The target is a small bAvd-like domain-containing protein, possibly one domain of a longer chain. Its site is a largely helical surface that mixes greasy and charged side chains, and the binder is a nanobody. Nothing here is measured: every structure and every effect on binding is a prediction.

Target sequence: MEDLKIRRKCEEMIAYGYVALRQFPKFERHVLAAEIRGSMWGVLRLIVVCNKRYHKKTTMQDLDAELDLLRSQVRTAFALQYIDLKKYETWSRHIDEIGRMIGGWFKSLSRGAGDA

Starting nanobody: QVQLVEYGGGSVQAGGYLRLSCVASGSISDLLWIGWYRQAPGKERELVASIYGGVIIRYADSVKGRFTISRDNAKNTVYLQMNSLKPEDTAVYYCAAFPRRGSHRLYWGQGTQVTVSS

Here is the predicted structure of the unmutated complex.
Amino acid sequence: MEDLKIRRKCEEMIAYGYVALRQFPKFERHVLAAEIRGSMWGVLRLIVVCNKRYHKKTTMQDLDAELDLLRSQVRTAFALQYIDLKKYETWSRHIDEIGRMIGGWFKSLSRGAGDA
Amino acid sequence: QVQLVEYGGGSVQAGGYLRLSCVASGSISDLLWIGWYRQAPGKERELVASIYGGVIIRYADSVKGRFTISRDNAKNTVYLQMNSLKPEDTAVYYCAAFPRRGSHRLYWGQGTQVTVSS
């Protein structure tokens, strides 16, 4: 259940990210824009893998790291003015929401692991 | 985490000058991106000037040649020198930044009023 909510929010973030990426300059198409697309899909992949694995801790750590990379890339796009303030704030809200959900998921797994 | 405070606002006549200062709670060398925004009544905030990575400086077209952004690490201050001021420059000016490490948020100061009379 929690993984389905996180997956849905990640898919919504990706959809918004594609809108924001359309305004990047052409020379970034295969560089920063491609890196950001890769990172957004990487977050979704890690959510799916984490849900499928019995031992989730390493995958959750990779997921947290991938989301942090995405945050840094979006912040860089803003700093280079490839996206405006409104798009930066909206995209960052999507990313932050996913981060909070991952944090809650990780805490629930840590309590369960401690009980085992 | 990052607190920003603007100083130097005030009222001047058209053609005058002001220098705004932005002071951060930590070292300004720890900020990856620093920018000045302004907001006139009834308008959206607009980027005026920014420094990225300490080296890449950008200006809005409306202020090029008149405004200069700079930083002074010894005084831990980012400046906006505003020359040849016009009534259209009247706005609340905000300092904004995000750090190199830690937070992914854009942090804002409270703003300082600049009023340019005809």
């Amino acid at each position: 259940m929690e993984d389905l909510k996180i997956r849905r929010k990640c898919e919504e973030m990706i959809a918004y990210g594609y809108v924001a990426l359309r305004q990047f300059p052409k020379f970034e198409r295969h560089v920063l824009a491609a890196e950001i697309r890769g990172s957004m899909w990487g977050v979704l992949r890690l959510i799916v893998v984490c849900n499928k694995r019995y031992h989730k801790k390493t995958t959750m750590q990779d997921l947290d790291a991938e989301l942090d990379l995405l945050r840094s890339q979006v912040r860089t796009a803003f700093a280079l003015q490839y996206i405006d303030l409104k798009k930066y704030e909206t995209w960052s809200r999507h990313i932050d929401e996913i981060g909070r959900m991952i944090g809650g998921w990780f805490k629930s797994l840590s309590r369960g692991a401690g009980d085992a | 985490q990052v607190q920003l405070v603007e100083y130097g606002g005030g009222s001047v006549q058209a053609g005058g000058y002001l220098r705004l200062s932005c002071v951060a709670s930590g070292s300004i060398s720890d900020l990856l991106w620093i920018g000045w925004y302004r907001q006139a009544p009834g308008k959206e905030r607009e980027l005026v000037a920014s420094i990225y990575g300490g080296v890449i400086i950008r200006y809005a077209d409306s202020v090029k040649g008149r405004f200069t952004i700079s930083r002074d690490n010894a005084k831990n201050t980012v400046y906006l020198q505003m020359n040849s001021l016009k009534p259209e420059d009247t706005a609340v000016y905000y300092c904004a930044a995000f750090p190199r490490r830690g937070s992914h948020r854009l942090y804002w100061g409270q703003g300082t009023q600049v009023t340019v009379s005809s």

Numbering runs sequentially along each chain and follows no antibody scheme. Residues named from 68 to 96 are the target's; all others are the nanobody's. At the start, the nanobody's CDR3 loop meets Arg71, Arg75, Phe78 and Tyr88, while CDR1, CDR2 and the framework cover Phe78 through Gln81, plus Leu85.

## Round 1: positions 98 and 100

In CDR3, phenylalanine 98 goes to tryptophan and arginine 100 to asparagine. Phe98 rests against the target's Arg75 and Phe78, and Arg100's backbone hydrogen-bonds to Arg75.

With these changes, predicted binding comes out far weaker than for the starting design. No reliable placement emerges. Tryptophan may be too bulky here, but either change could be responsible.

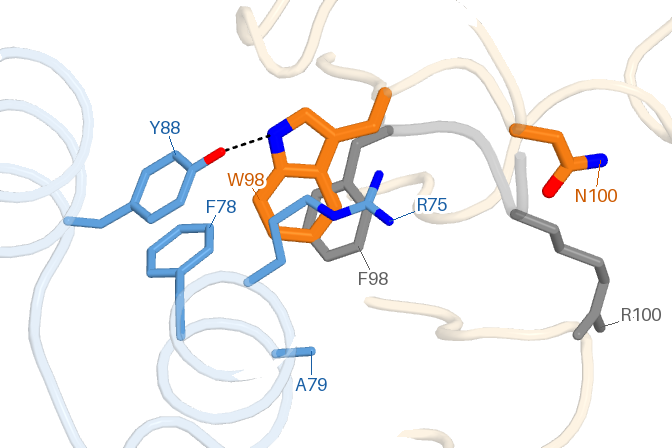
Phenylalanine 98 to tryptophan and arginine 100 to asparagine near Arg75 and Phe78, with old side chains gray, new ones orange and target residues blue. These views use one predicted model apiece and draw its polar contacts as dashes; the description keeps to bonds found in a majority of the models.

## Round 2: positions 98 and 104

Phenylalanine 98 goes to tyrosine, and histidine 104 to glutamate. Phe98 lies on Arg75 and Phe78; His104, also in CDR3, touches Arg71 and hydrogen-bonds through its backbone to Tyr88.

By the model's reckoning, this variant is a much weaker binder than the starting design. Its position is uncertain. Glutamate might seem suited to the target's arginines, but partly burying a charge or a hydroxyl can be costly.

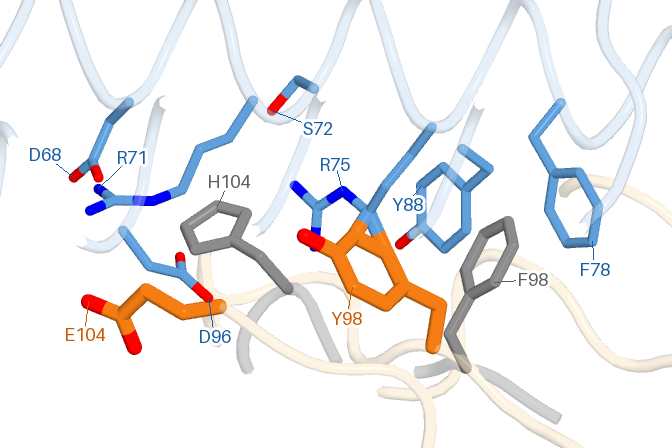
Histidine 104 to glutamate and phenylalanine 98 to tyrosine, with Arg71, Arg75, Phe78 and Tyr88.

## Round 3: positions 52 and 55

In CDR2, tyrosine 52 goes to phenylalanine and valine 55 to threonine. Tyr52 leans on the target's Ala79 and Leu80, while Val55 has no lasting contact.

In this variant, predicted recognition of the target about equals that of the starting design, which is kept. Phe52 holds both contacts and adds Thr76, Thr55 stays clear, and His104 picks up Ser92. The tyrosine hydroxyl appears dispensable.

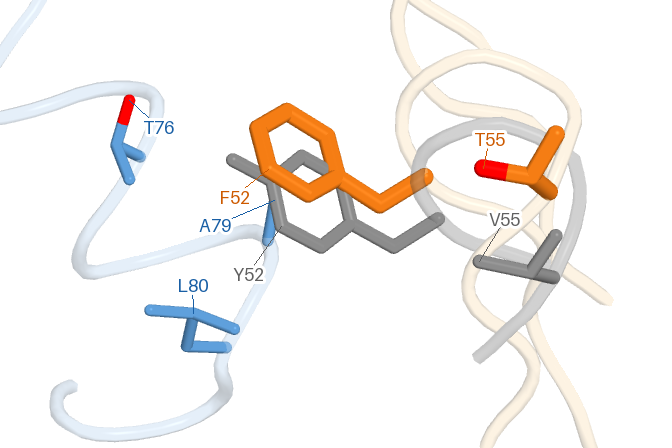
Tyrosine 52 to phenylalanine and valine 55 to threonine, with Thr76, Ala79 and Leu80.

## Round 4: positions 103 and 106

Serine 103 and leucine 106, both in CDR3, each go to phenylalanine. Ser103's backbone bonds to Arg75, and Leu106 sits against the target's Phe78 and Tyr88.

The model reports severely impaired binding. It finds no convincing arrangement, perhaps because two added rings crowd the loop.

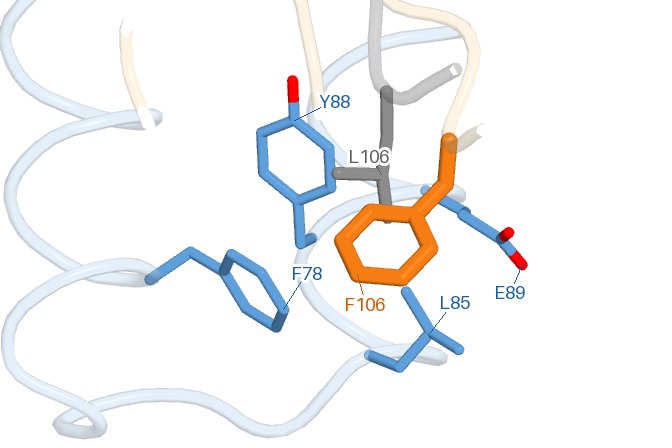
Leucine 106 to phenylalanine beside Phe78, Leu85 and Tyr88.

## Round 5: positions 98 and 104

Phenylalanine 98 goes to tyrosine, and histidine 104 to phenylalanine. The old residues touch Arg75 and Phe78, and Arg71 and Tyr88, respectively.

With this pair, computed binding comes out far weaker than for the best design so far. The complex is again unresolved. Tyr98 is shared with round 2, which makes its hydroxyl a suspect, though Phe104 may also fit badly.

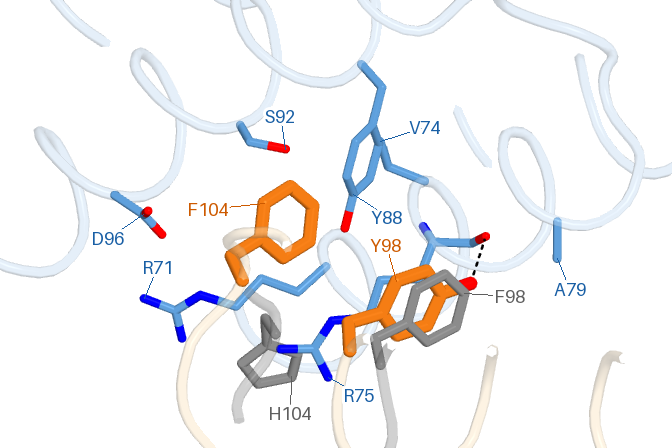
Histidine 104 to phenylalanine and phenylalanine 98 to tyrosine, with Arg71, Arg75 and Tyr88.

## Round 6: positions 32 and 106

Leucine 32 goes to isoleucine, and leucine 106 to valine. Leu32, in CDR1, only grazes Arg75; Leu106 contacts Phe78 and Tyr88.

By the model's reckoning, the variant is a weaker binder than the best design so far. No trustworthy contacts can be read. Both replacements branch close to the backbone, and the shorter valine may fall short of the target's rings.

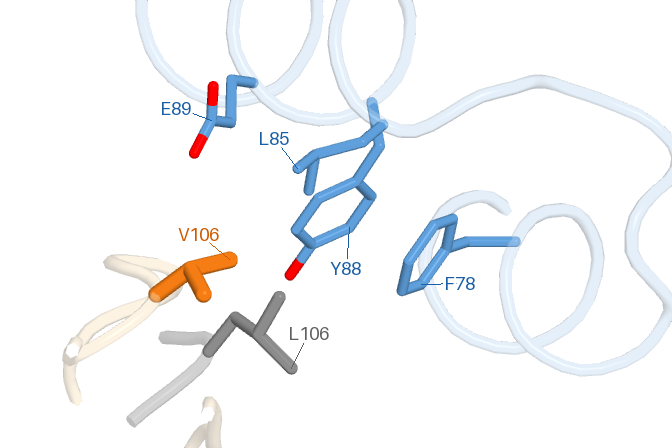
Leucine 106 to valine near Phe78 and Tyr88.

## Round 7: positions 52 and 103

Tyrosine 52 goes to isoleucine, and serine 103 to arginine. Tyr52 covers Ala79 and Leu80, and Ser103's backbone bonds to Arg75.

Predicted recognition is much poorer than in the best design so far. The nanobody finds no settled position. Isoleucine lacks a flat ring, and Arg103 could be repelled by the target's Arg71 and Arg75.

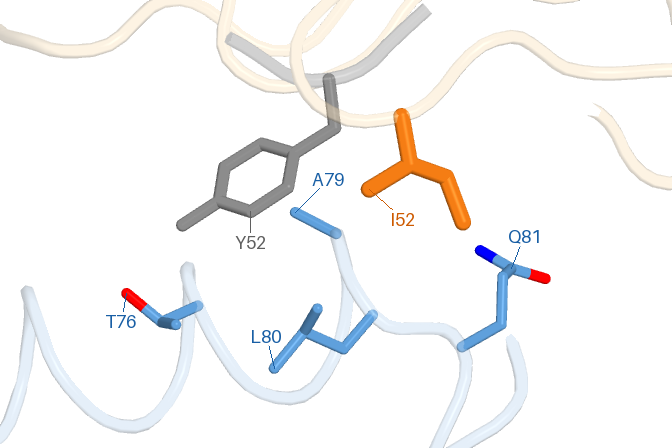
Tyrosine 52 to isoleucine near Thr76, Ala79 and Leu80.

## Round 8: positions 52 and 106

Tyrosine 52 goes to serine, and leucine 106 to glutamate. The tyrosine meets Ala79 and Leu80, the leucine Phe78 and Tyr88.

The model indicates greatly impaired binding. It cannot place the variant reliably, plausibly because two greasy contacts are traded for polar groups at once.

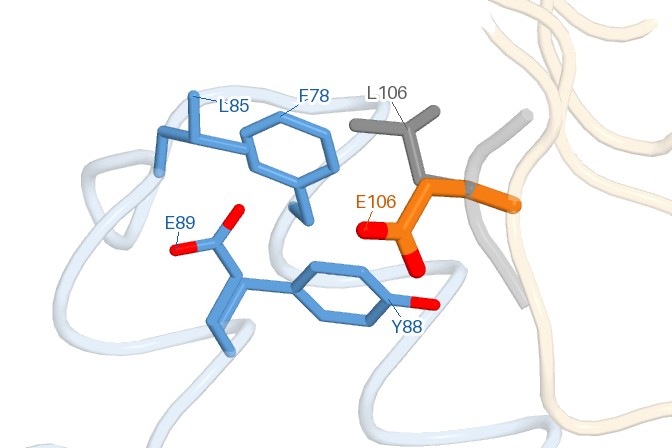
Leucine 106 to glutamate, with Phe78, Tyr88 and Glu89.

## Round 9: positions 104 and 106

Histidine 104 goes to aspartate, and leucine 106 to valine. His104 touches Arg71, Leu106 touches Phe78, and both meet Tyr88.

With these changes, predicted binding comes out far weaker than for the best design so far. No clear complex forms. The drop exceeds that of round 6, which also has Val106, hinting that an acid at 104 is unwelcome, perhaps owing to the target's nearby Asp96.

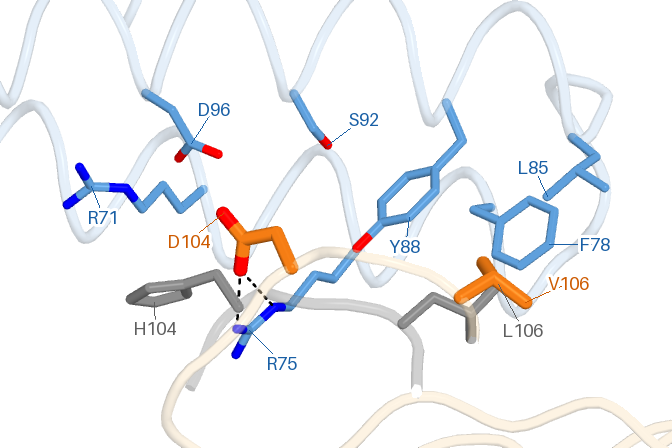
Histidine 104 to aspartate and leucine 106 to valine, with Arg71, Phe78, Tyr88 and Asp96.

## Round 10: positions 33 and 106

Tryptophan 33 goes to valine, and leucine 106 to isoleucine. Trp33, in CDR1, lies across Phe78 and Ala79, and Leu106 meets Phe78 and Tyr88.

By the model's reckoning, this is a much weaker binder than the best design so far. Its placement is doubtful. Losing the large ring probably uncovers Phe78, though isoleucine's shape may also matter.

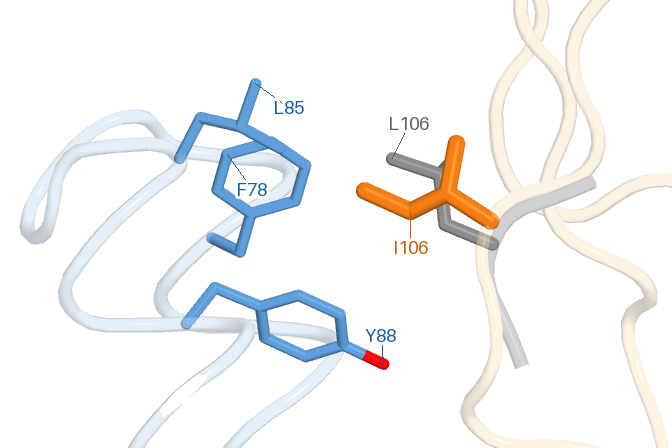
Leucine 106 to isoleucine beside Phe78, Leu85 and Tyr88.

## Round 11: positions 98 and 106

Phenylalanine 98 goes to tyrosine, and leucine 106 to lysine. Both old residues contact Phe78; Phe98 also meets Arg75, and Leu106 meets Tyr88.

In this variant, modelled recognition is far poorer than in the best design so far. No dependable structure results. Both changes bring polar groups toward Phe78, which likely prefers hydrocarbon neighbours.

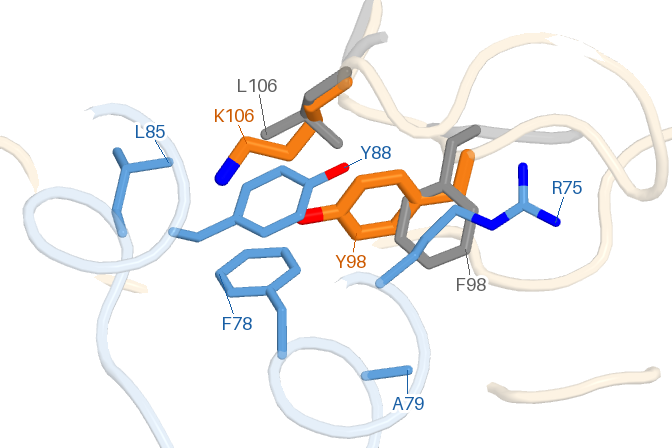
Phenylalanine 98 to tyrosine and leucine 106 to lysine, overlaid on the earlier design's pose, with Arg75, Phe78 and Tyr88.

## Round 12: positions 103 and 106

Serine 103 goes to glycine, and leucine 106 to arginine. Ser103's backbone holds Arg75, while Leu106 adjoins Phe78 and Tyr88.

The model predicts heavily impaired binding. The interface cannot be defined. Glycine may loosen the loop, and arginine puts a charge on a greasy patch.

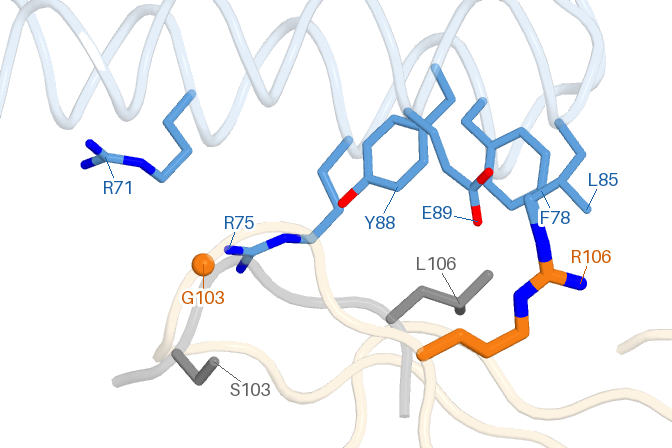
Leucine 106 to arginine and serine 103 to glycine, with Arg75, Phe78 and Tyr88.

## Round 13: positions 52 and 58

Tyrosine 52 goes to phenylalanine, and arginine 58 to asparagine. Tyr52 touches Ala79 and Leu80; Arg58, also in CDR2, rests on the target's loop residue Gln81.

With this pair, predicted binding comes out stronger than for the best design so far, and both changes are carried forward. Phe52 again adds Thr76, while Asn58 makes no persistent contact. Round 3 also has Phe52 without a gain, which points tentatively to position 58, but the contacts do not explain why.

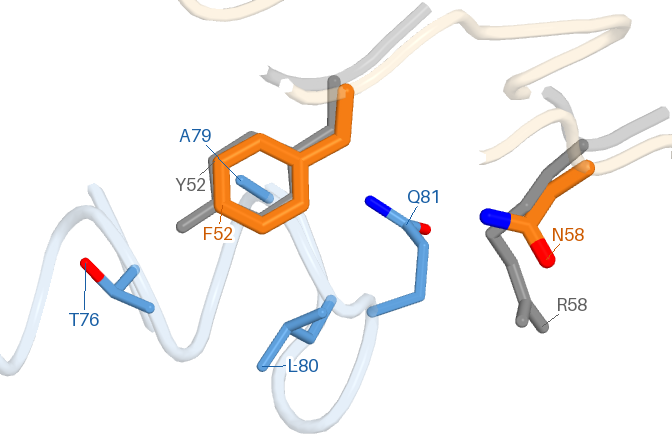
Tyrosine 52 to phenylalanine and arginine 58 to asparagine, with Thr76, Ala79, Leu80 and Gln81.

## Round 14: positions 52 and 98

Phenylalanine 52 goes to leucine, and phenylalanine 98 to isoleucine. Phe52 covers Thr76, Ala79 and Leu80, and Phe98 covers Arg75 and Phe78.

By the model's reckoning, the variant binds much more weakly than the best design so far. It has no credible placement. Both replacements are greasy, so ring shape or size seems to matter at one position at least.

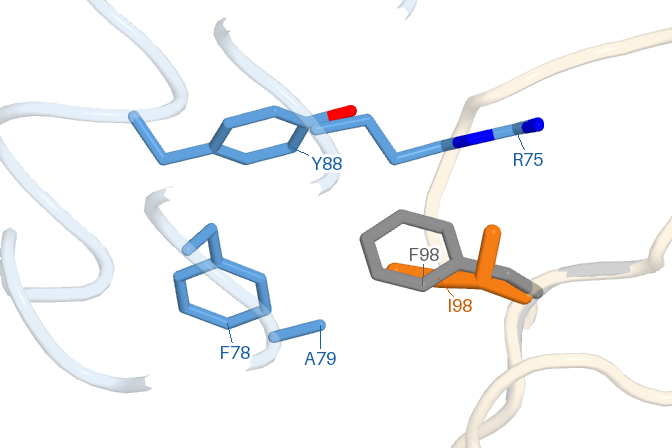
Phenylalanine 98 to isoleucine, overlaid on the earlier design's pose, with Arg75, Phe78 and Tyr88.

## Round 15: positions 101 and 104

Arginine 101 goes to tyrosine, and histidine 104 to leucine. Arg101, in CDR3, has no regular partner. His104 touches Arg71, bonds through its backbone to Tyr88 and, in the current design, also hydrogen-bonds to Asp96.

Predicted recognition is greatly improved over the best design so far, and both changes are kept. Leu104 nestles among the target's Arg71, Val74, Arg75, Tyr88, Ser92 and Ile95, its backbone bonding to Tyr88 and Asp96. The backbones of Tyr101 and Gly102 now bond to Arg75, Leu32 settles against that arginine, and Ser103 bonds to Asp96.

Leucine appears to fill a largely greasy pocket that may suit acids or a rigid ring less well. Removing Arg101 may also ease repulsion from Arg75, so neither change can take sole credit.

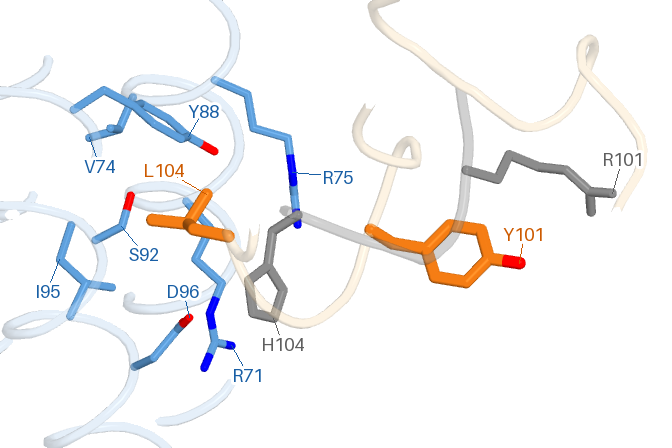
Histidine 104 to leucine and arginine 101 to tyrosine, with Arg71, Val74, Arg75, Tyr88, Ile95 and Asp96.

## Round 16: positions 33 and 103

Tryptophan 33 goes to tyrosine, and serine 103 to proline. Trp33 touches Phe78 and Ala79; Ser103 bonds to Asp96 and, through its backbone, to Arg75.

The model gives essentially unaltered binding, so neither change is adopted. Tyr33 keeps only Phe78, and Pro103 only the Arg75 bond. Phe52 shifts from Thr76 to Arg75, Ile56 reaches Leu80 and Asn58 bonds to Ala79's backbone, while Leu32 leaves Arg75 and Leu47 leaves Gln81. Gains and losses seem to cancel.

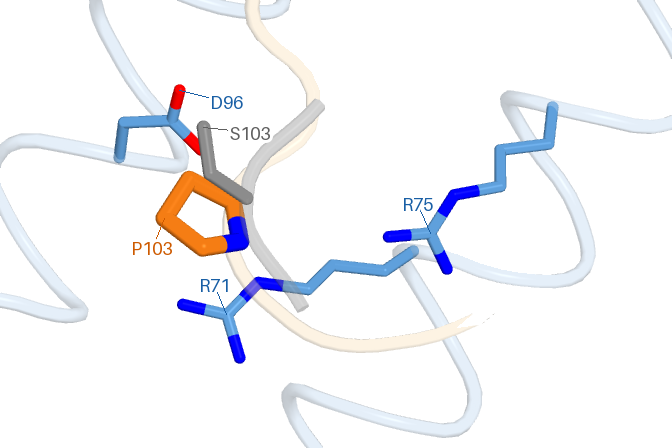
Serine 103 to proline near Arg71, Arg75 and Asp96.

## Round 17: positions 99 and 103

Proline 99 goes to leucine, and serine 103 to proline. Both backbones bond to Arg75, and Ser103 also bonds to Asp96.

With these changes, predicted binding comes out weaker than for the best design so far. Leu99 retains its bond and Leu106 gains contact with Tyr88, but Pro103 merely brushes Arg71, Arg75 and Asp96. Since Pro103 is tolerated in round 16, Pro99 may help hold the loop in shape.

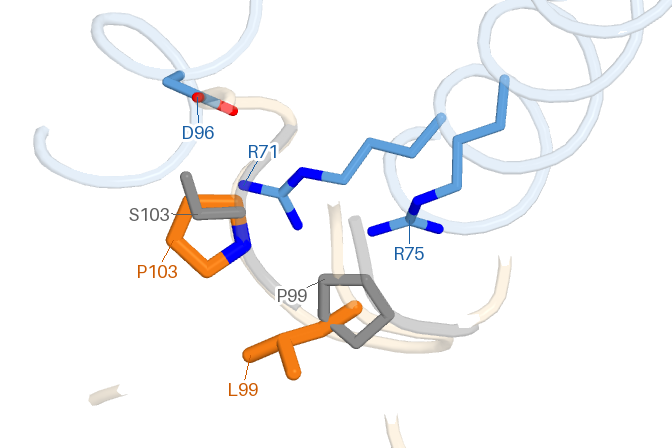
Serine 103 to proline and proline 99 to leucine, with Arg71, Arg75 and Asp96.

## What the target wants

The best design overall comes from round 15 and carries Phe52, Asn58, Tyr101 and Leu104. It is predicted to bind far better than the start, with moderate confidence in its interface.

Final nanobody: QVQLVEYGGGSVQAGGYLRLSCVASGSISDLLWIGWYRQAPGKERELVASIFGGVIINYADSVKGRFTISRDNAKNTVYLQMNSLKPEDTAVYYCAAFPRYGSLRLYWGQGTQVTVSS

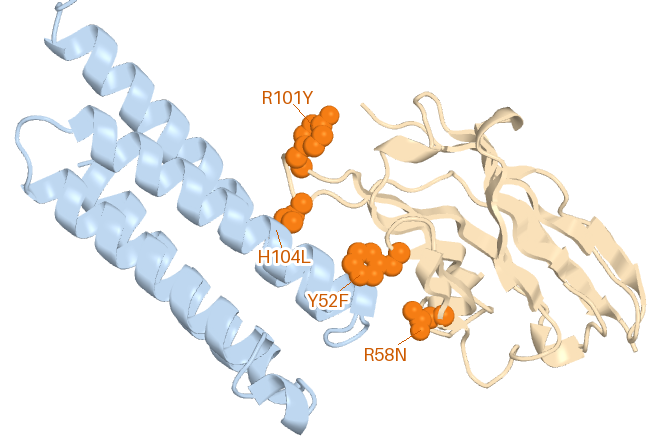
The final complex, with the target pale blue, the nanobody pale orange and side chains that differ from the start as orange spheres.

The predictions favor a CDR3 whose backbone, from 99 through 103, hydrogen-bonds to the target's Arg75, with proline at 99 and a compact residue at 103, where serine also reaches Asp96. They favor leucine at 104, in the pocket lined by Val74, Tyr88 and Ile95, together with tyrosine at 101.

Around the target's Phe78, Ala79 and Leu80, they favor rings: tryptophan or tyrosine at 33, and phenylalanine at 52 and 98. The nanobody's Leu47 and Asn58 meet Gln81 in the final model, and Tyr37 and Trp108 cover Leu85. Leu106 is best left alone: although it makes no steady contact in that model, every variant replacing it is predicted to bind worse.

The predictions argue against acids at 104, charges at 106, bulk at 103, tyrosine or tryptophan at 98, and losing the rings at 33, 52 or 98. Because all changes come in pairs, these warnings are inferences about any single position.